The target is L-dopachrome isomerase from Polyporales.

Target sequence: MPSLELITNVKLDDPKAFVVEFSGFSAELLKKPLQYICVSYTYNENLAWNATFDPAFLLHITSLDNLNPETNIVYSEKIFEFVEAKLQIPGHRGYISFSDPGRENLGHAKTTFASILASLK

Starting binder sequence: NSHYSGLSDPEMEKEYEKLLNDPDMRDVMIEAAANMAYNGGGLEKLAKAMKDLKFRREFLEIMVKHMPNILDPKTQEEVIKEAGEAHLRWLNQ

A model of the two together, with the target as the first chain:
Amino acid sequence: MPSLELITNVKLDDPKAFVVEFSGFSAELLKKPLQYICVSYTYNENLAWNATFDPAFLLHITSLDNLNPETNIVYSEKIFEFVEAKLQIPGHRGYISFSDPGRENLGHAKTTFASILASLK
Amino acid sequence: NSHYSGLSDPEMEKEYEKLLNDPDMRDVMIEAAANMAYNGGGLEKLAKAMKDLKFRREFLEIMVKHMPNILDPKTQEEVIKEAGEAHLRWLNQ
């Protein structure tokens, strides 16, 4: 189910190709099926870091059960490497937020993930 | 061939509970269930299917079949597809 919402001041010539590539990367990194990865890329020329408009990004990640202090360090490292390689954004010019809202607070398929889990029991 | 086809109902339930308590297998089971509910008859029909011991065994066998490679995203996609197909067959009976 993970969703990744990227906002950056870096404009891409082919944003759909990037989103497809980032989706595959994210599925491998988060160990979640590609078919349930949702990725958004938003170009915002007005995004600033340190009050400057040099390349920078914000990334919000929502995921269930696989976010903890130890894994988040690894995710951060790998994502910053990916973003630096693909978007030419230096490794200090961005923030990643990790959120596990709990199954009861995440809607999907006209219900919640909590209700889906209950149906397996 | 899976050894799970020969389990008694209590033994099958014990194995099913083990998988549901394994974080990696549980995640895949939840994703498969989400797919079955969305592409099938909804959550109510899925809950009924999961109480049908014949379907519950088939679901368990699908999960166990792929367990050695379950962290591979391509394996997870195949598990979800296979479980979805089994659920659609159950719905059409």

All structures here are computed, and every effect on binding is a prediction drawn from them rather than a measurement.

## Variant A33V

In the model, A33V renders the binder less sticky toward the target than its parent, the best design so far. The alanine, in helix 2, rests against target L120, whereas valine yields no reliable bound arrangement. A branched side chain may be too bulky here.

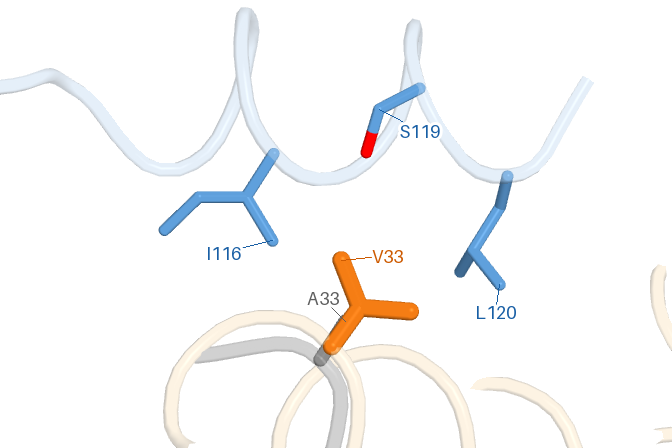
A33V beside target I116, S119 and L120, with the old side chain gray, the new one orange and target residues blue. The close-ups each come from a single predicted structure, whose polar contacts are dashed; the discussion ignores those that don't recur across predictions.

## Variant Y16W

The call for Y16W is that predicted binding is flat. In helix 1, either aromatic residue lies against target L120 and hydrogen-bonds to its backbone. Binder F59 loses its contact with that leucine at no evident cost. The parent keeps tyrosine.

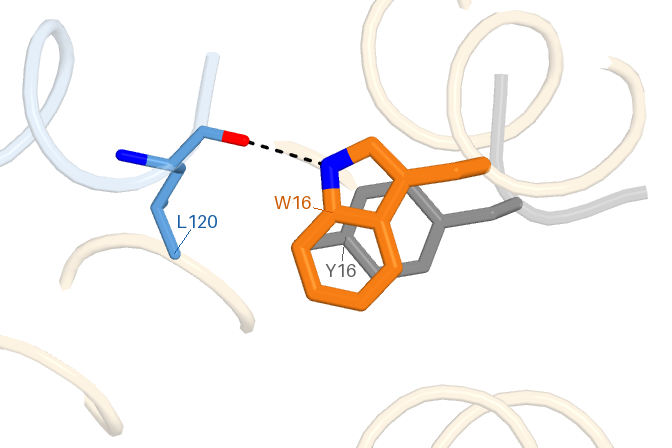
Y16W beside target L120.

## Variant R56A

If R56A is made, binding to the target is likely to be comparable. The arginine in helix 4 hydrogen-bonds to the backbone of target L120, while alanine makes no lasting contact. That bond appears dispensable, though the parent stays unchanged.

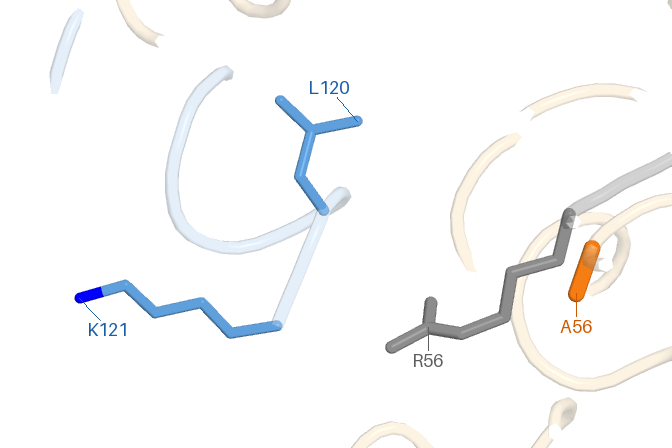
R56A near target L120 and K121.

## Variant F59D with Q76L

Together, F59D and Q76L are predicted to make a far worse binder. In the parent, F59 of helix 4 touches target L120, and Q76 of helix 5 touches target P33. The variant cannot be placed reliably on the target. A charge beside leucine is a plausible cause, but the two effects cannot be separated.

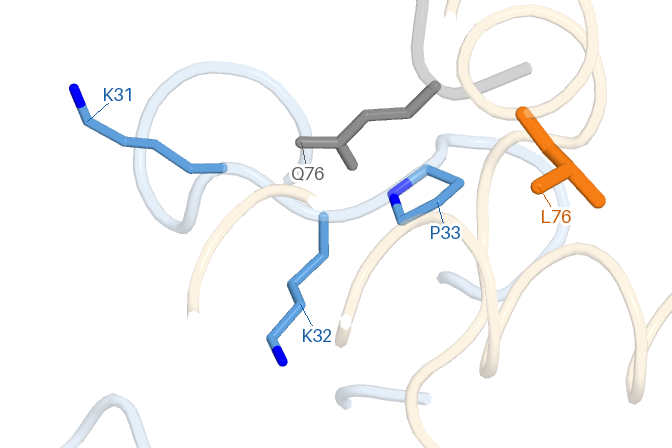
Q76L near target K31, K32 and P33, with the variant laid onto the parent's pose.

## Variant A33L

In short, A33L is expected to worsen binding. As with valine, replacing the alanine that meets target L120 leaves no dependable pose. Both replacements are nonpolar and larger than alanine, which suggests that space is limiting.

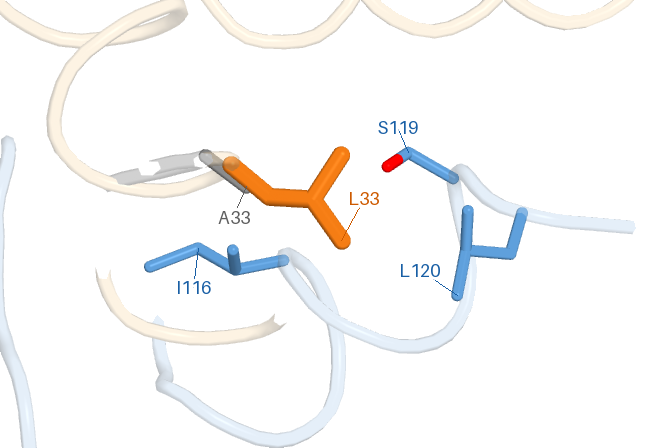
A33L beside target I116, S119 and L120.

## Variant A34L

As modelled, A34L leaves the binder about as sticky toward the target as before. Alanine in helix 2 touches target I116, and leucine also reaches target H108 and F113. Binder L43 loses target T111, however, perhaps offsetting the gain. Alanine is retained.

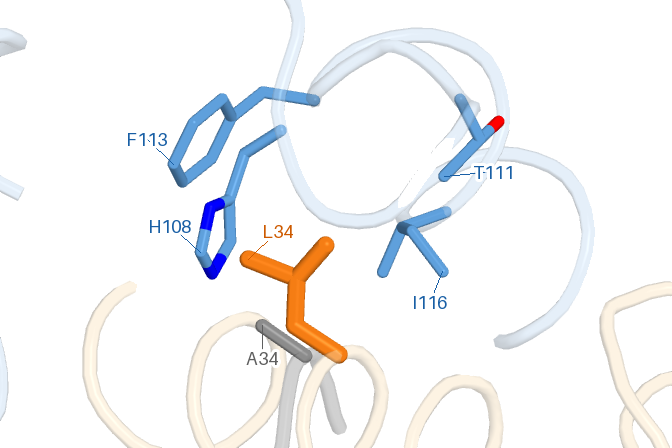
A34L among target H108, T111, F113 and I116.

## Variant E31M

For E31M, the call is that predicted binding is sharply up. The glutamate in helix 2 lies against target P33 and Y36. Methionine keeps both, reaches target M1 and adds a backbone hydrogen bond to target Y36. Binder A34, P73 and I80 also gain contacts with target Y36, K32 and Q35, respectively. A flexible nonpolar chain probably suits the proline and tyrosine rings better than a carboxylate, which is costly to remove from water. This variant becomes the parent.

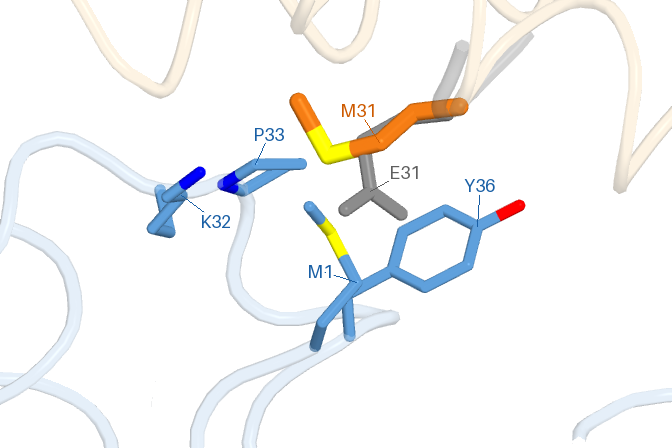
E31M among target M1, K32, P33 and Y36.

## Variant A47Q

With A47Q, binding is expected to be comparable. The alanine in helix 3 only grazes target S119. Glutamine meets it more fully, but binder L43 loses target S115. The exchange appears even and is not carried forward.

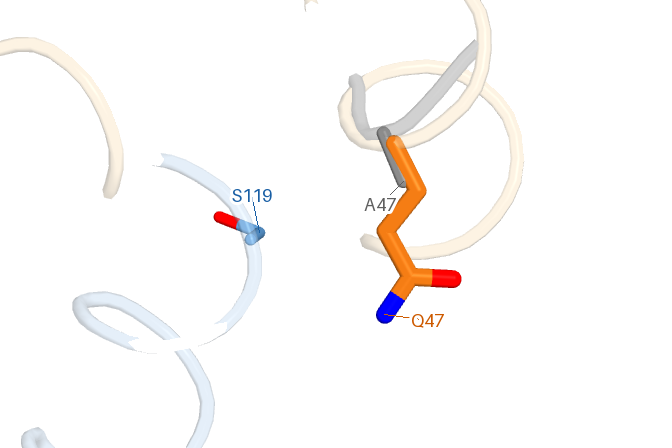
A47Q beside target S119.

## Variant L20E with Q76A

The pair L20E and Q76A is computed to give a much worse binder. In helix 1, L20 rests on target L120, whereas glutamate merely brushes target K121. Alanine at binder position 76 still touches target P33 but lacks the glutamine's hydrogen bond to the target K31 backbone. Binder M29 gains contact with target L120, yet binder Y16 loses its hydrogen bond there, and binder P73 loses target K32. Either replacement, or both, could be responsible.

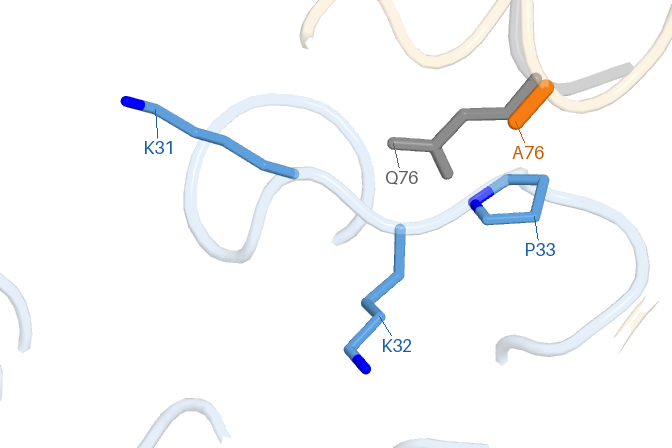
Q76A near target K31, K32 and P33.

## Variant Y38A

Put briefly, Y38A is predicted to improve binding. The tyrosine in helix 2 sits against target A109, which alanine scarcely reaches. The contacts do not explain the improvement. Y38A joins E31M in the parent.

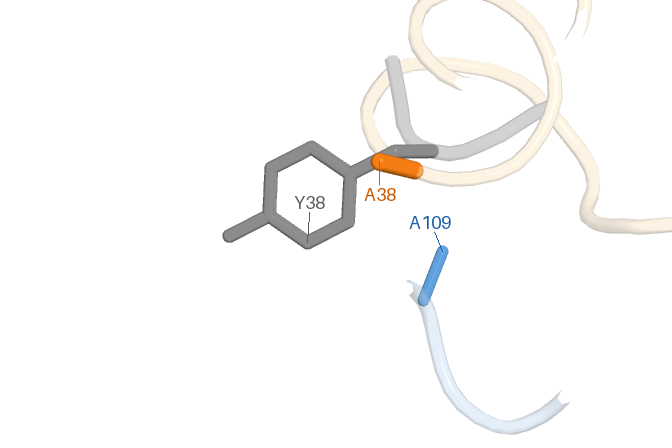
Y38A beside target A109.

## Variant Q76E

Q76E renders the modelled binder less sticky toward the target. Glutamine touches target P33 and hydrogen-bonds to the target K31 backbone, while glutamate instead contacts and hydrogen-bonds to target Y36. The interface shifts: binder R26 forms a salt bridge with target D65, and binder D27 meets target M1 and Y36, but binder I30 and M31 lose target R103 and P33, respectively. Glutamate lacks the amide's hydrogen-bond donor, which may prompt the rearrangement.

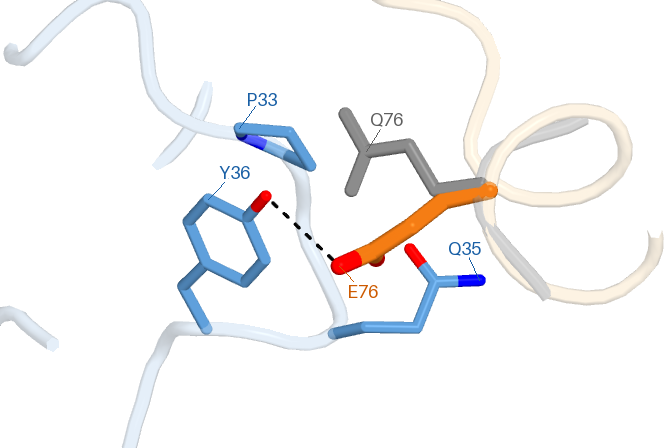
Q76E near target P33, Q35 and Y36, with the parent laid onto the variant's pose.

## Variant Y16L with E77D

The call for Y16L with E77D is that predicted binding is steeply down. Leucine gives up both the tyrosine's packing and its hydrogen bond at target L120. In helix 5, E77 touches target P33 and bonds to the target L34 backbone, whereas the shorter aspartate bonds to target Q35. Binder L20 and R56 also lose their contacts with target K121. Both regions are disturbed, so neither replacement can be singled out.

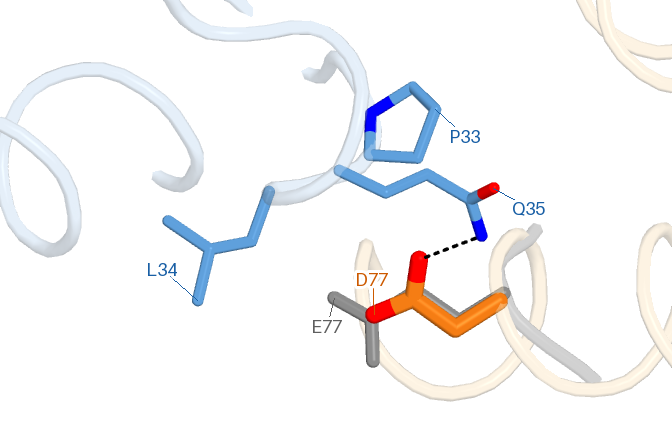
E77D near target P33, L34 and Q35.

## Variant L46V with L88Q

If L46V and L88Q are made, binding is expected to be better. In helix 3, valine retains little of the leucine's contact with target S119, but binder L43 and A47 now settle against that serine, and L43 also gains target T111. Binder L20 loses target K121. Position 88, in helix 5, makes no persistent contact with either side chain. The smaller valine may let helix 3 seat better, although neither replacement is tested alone. Both enter the parent.

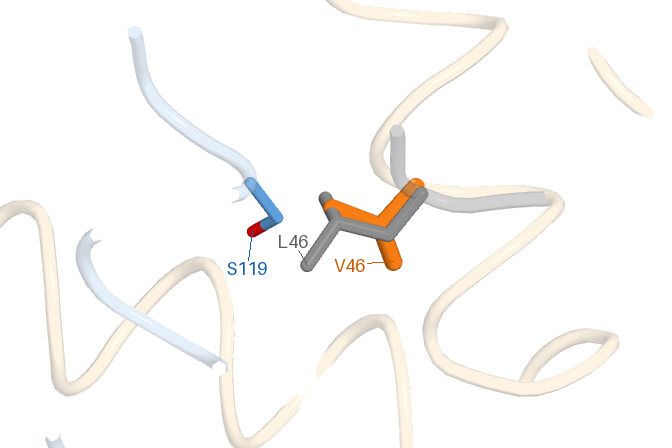
L46V beside target S119.

## Variant F59H

F59H is predicted to make a worse binder. Phenylalanine lies against target L120, which the more polar histidine hardly reaches, and binder Y16 loses both its packing and its hydrogen bond there. Because Y16W loses the F59 contact without penalty, the disturbance of Y16 is the likelier cause.

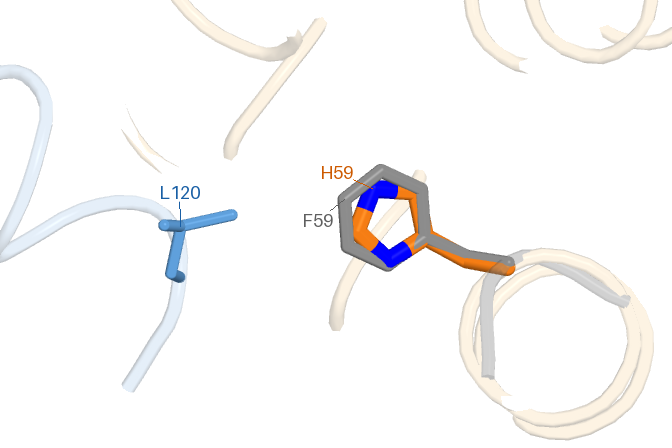
F59H beside target L120.

## Variant P10A with E17Q

In brief, P10A with E17Q is expected to bring no real change in binding. Neither helix 1 position engages the target consistently, before or after replacement. The pair is not carried forward.

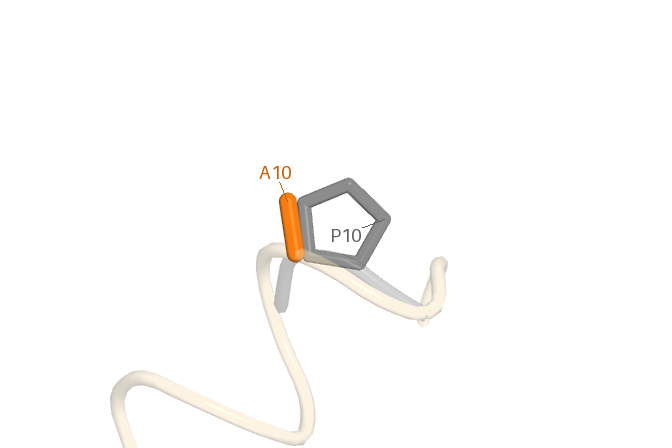
P10A, with no target residue close enough to be drawn.

## Variant K48E

In the model, K48E makes the binder neither appreciably more nor less sticky toward the target. Neither side chain at this helix 3 position keeps contact with the target, which probably explains why charge reversal is tolerated. The parent retains lysine.

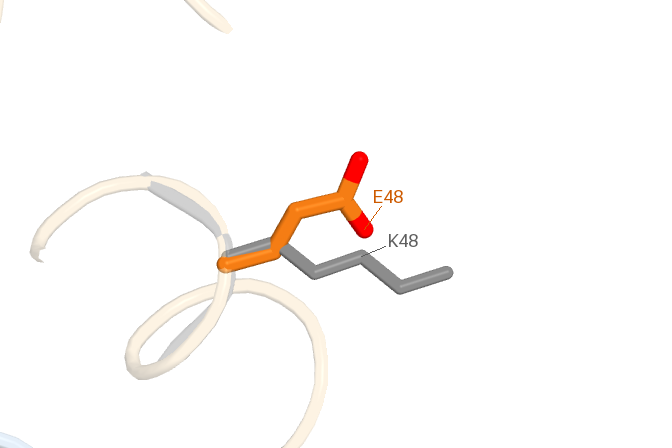
K48E, with no target residue near enough to be shown.

## What the predictions favor

The best design overall carries E31M, Y38A, L46V and L88Q, and is predicted to bind far better than the starting design, with a confidently modelled interface.

Final binder sequence: NSHYSGLSDPEMEKEYEKLLNDPDMRDVMIMAAANMAANGGGLEKVAKAMKDLKFRREFLEIMVKHMPNILDPKTQEEVIKEAGEAHQRWLNQ

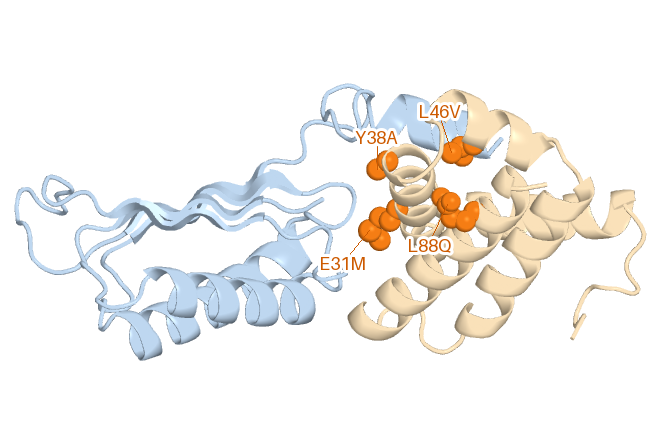
The whole final complex, with the target pale blue, the binder pale orange and side chains that differ from the start as orange spheres.

The predictions favor a binder that covers two largely nonpolar patches. At target P33 and Y36, they prefer methionine to glutamate at binder position 31, the replacement with the largest predicted gain. Binder A34 and I80 add packing, while binder Q76 and E77 hydrogen-bond to the backbone of the same target loop and binder D27 pairs with target K32. At position 76, the neutral amide is preferred to the acid.

Around target L120, the favored binder supplies an aromatic hydrogen-bond donor at position 16, either tyrosine or tryptophan, together with nonpolar L20, M50 and F59 and a small alanine at 33. Nearby, binder I30 and L43 cover the target helix spanning F113 to S119. Alanine is preferred to tyrosine at binder position 38, and valine at 46 is favored when accompanied by glutamine at 88.

The predictions argue against enlarging binder A33 or placing histidine at 59. Acidic residues at 20 and 59, and shorter side chains at 16, 76 and 77, are also suspect, though that evidence comes only from paired replacements. Larger side chains at 34 and 47 bring no predicted benefit, so additional contact alone does not make a better design against this target.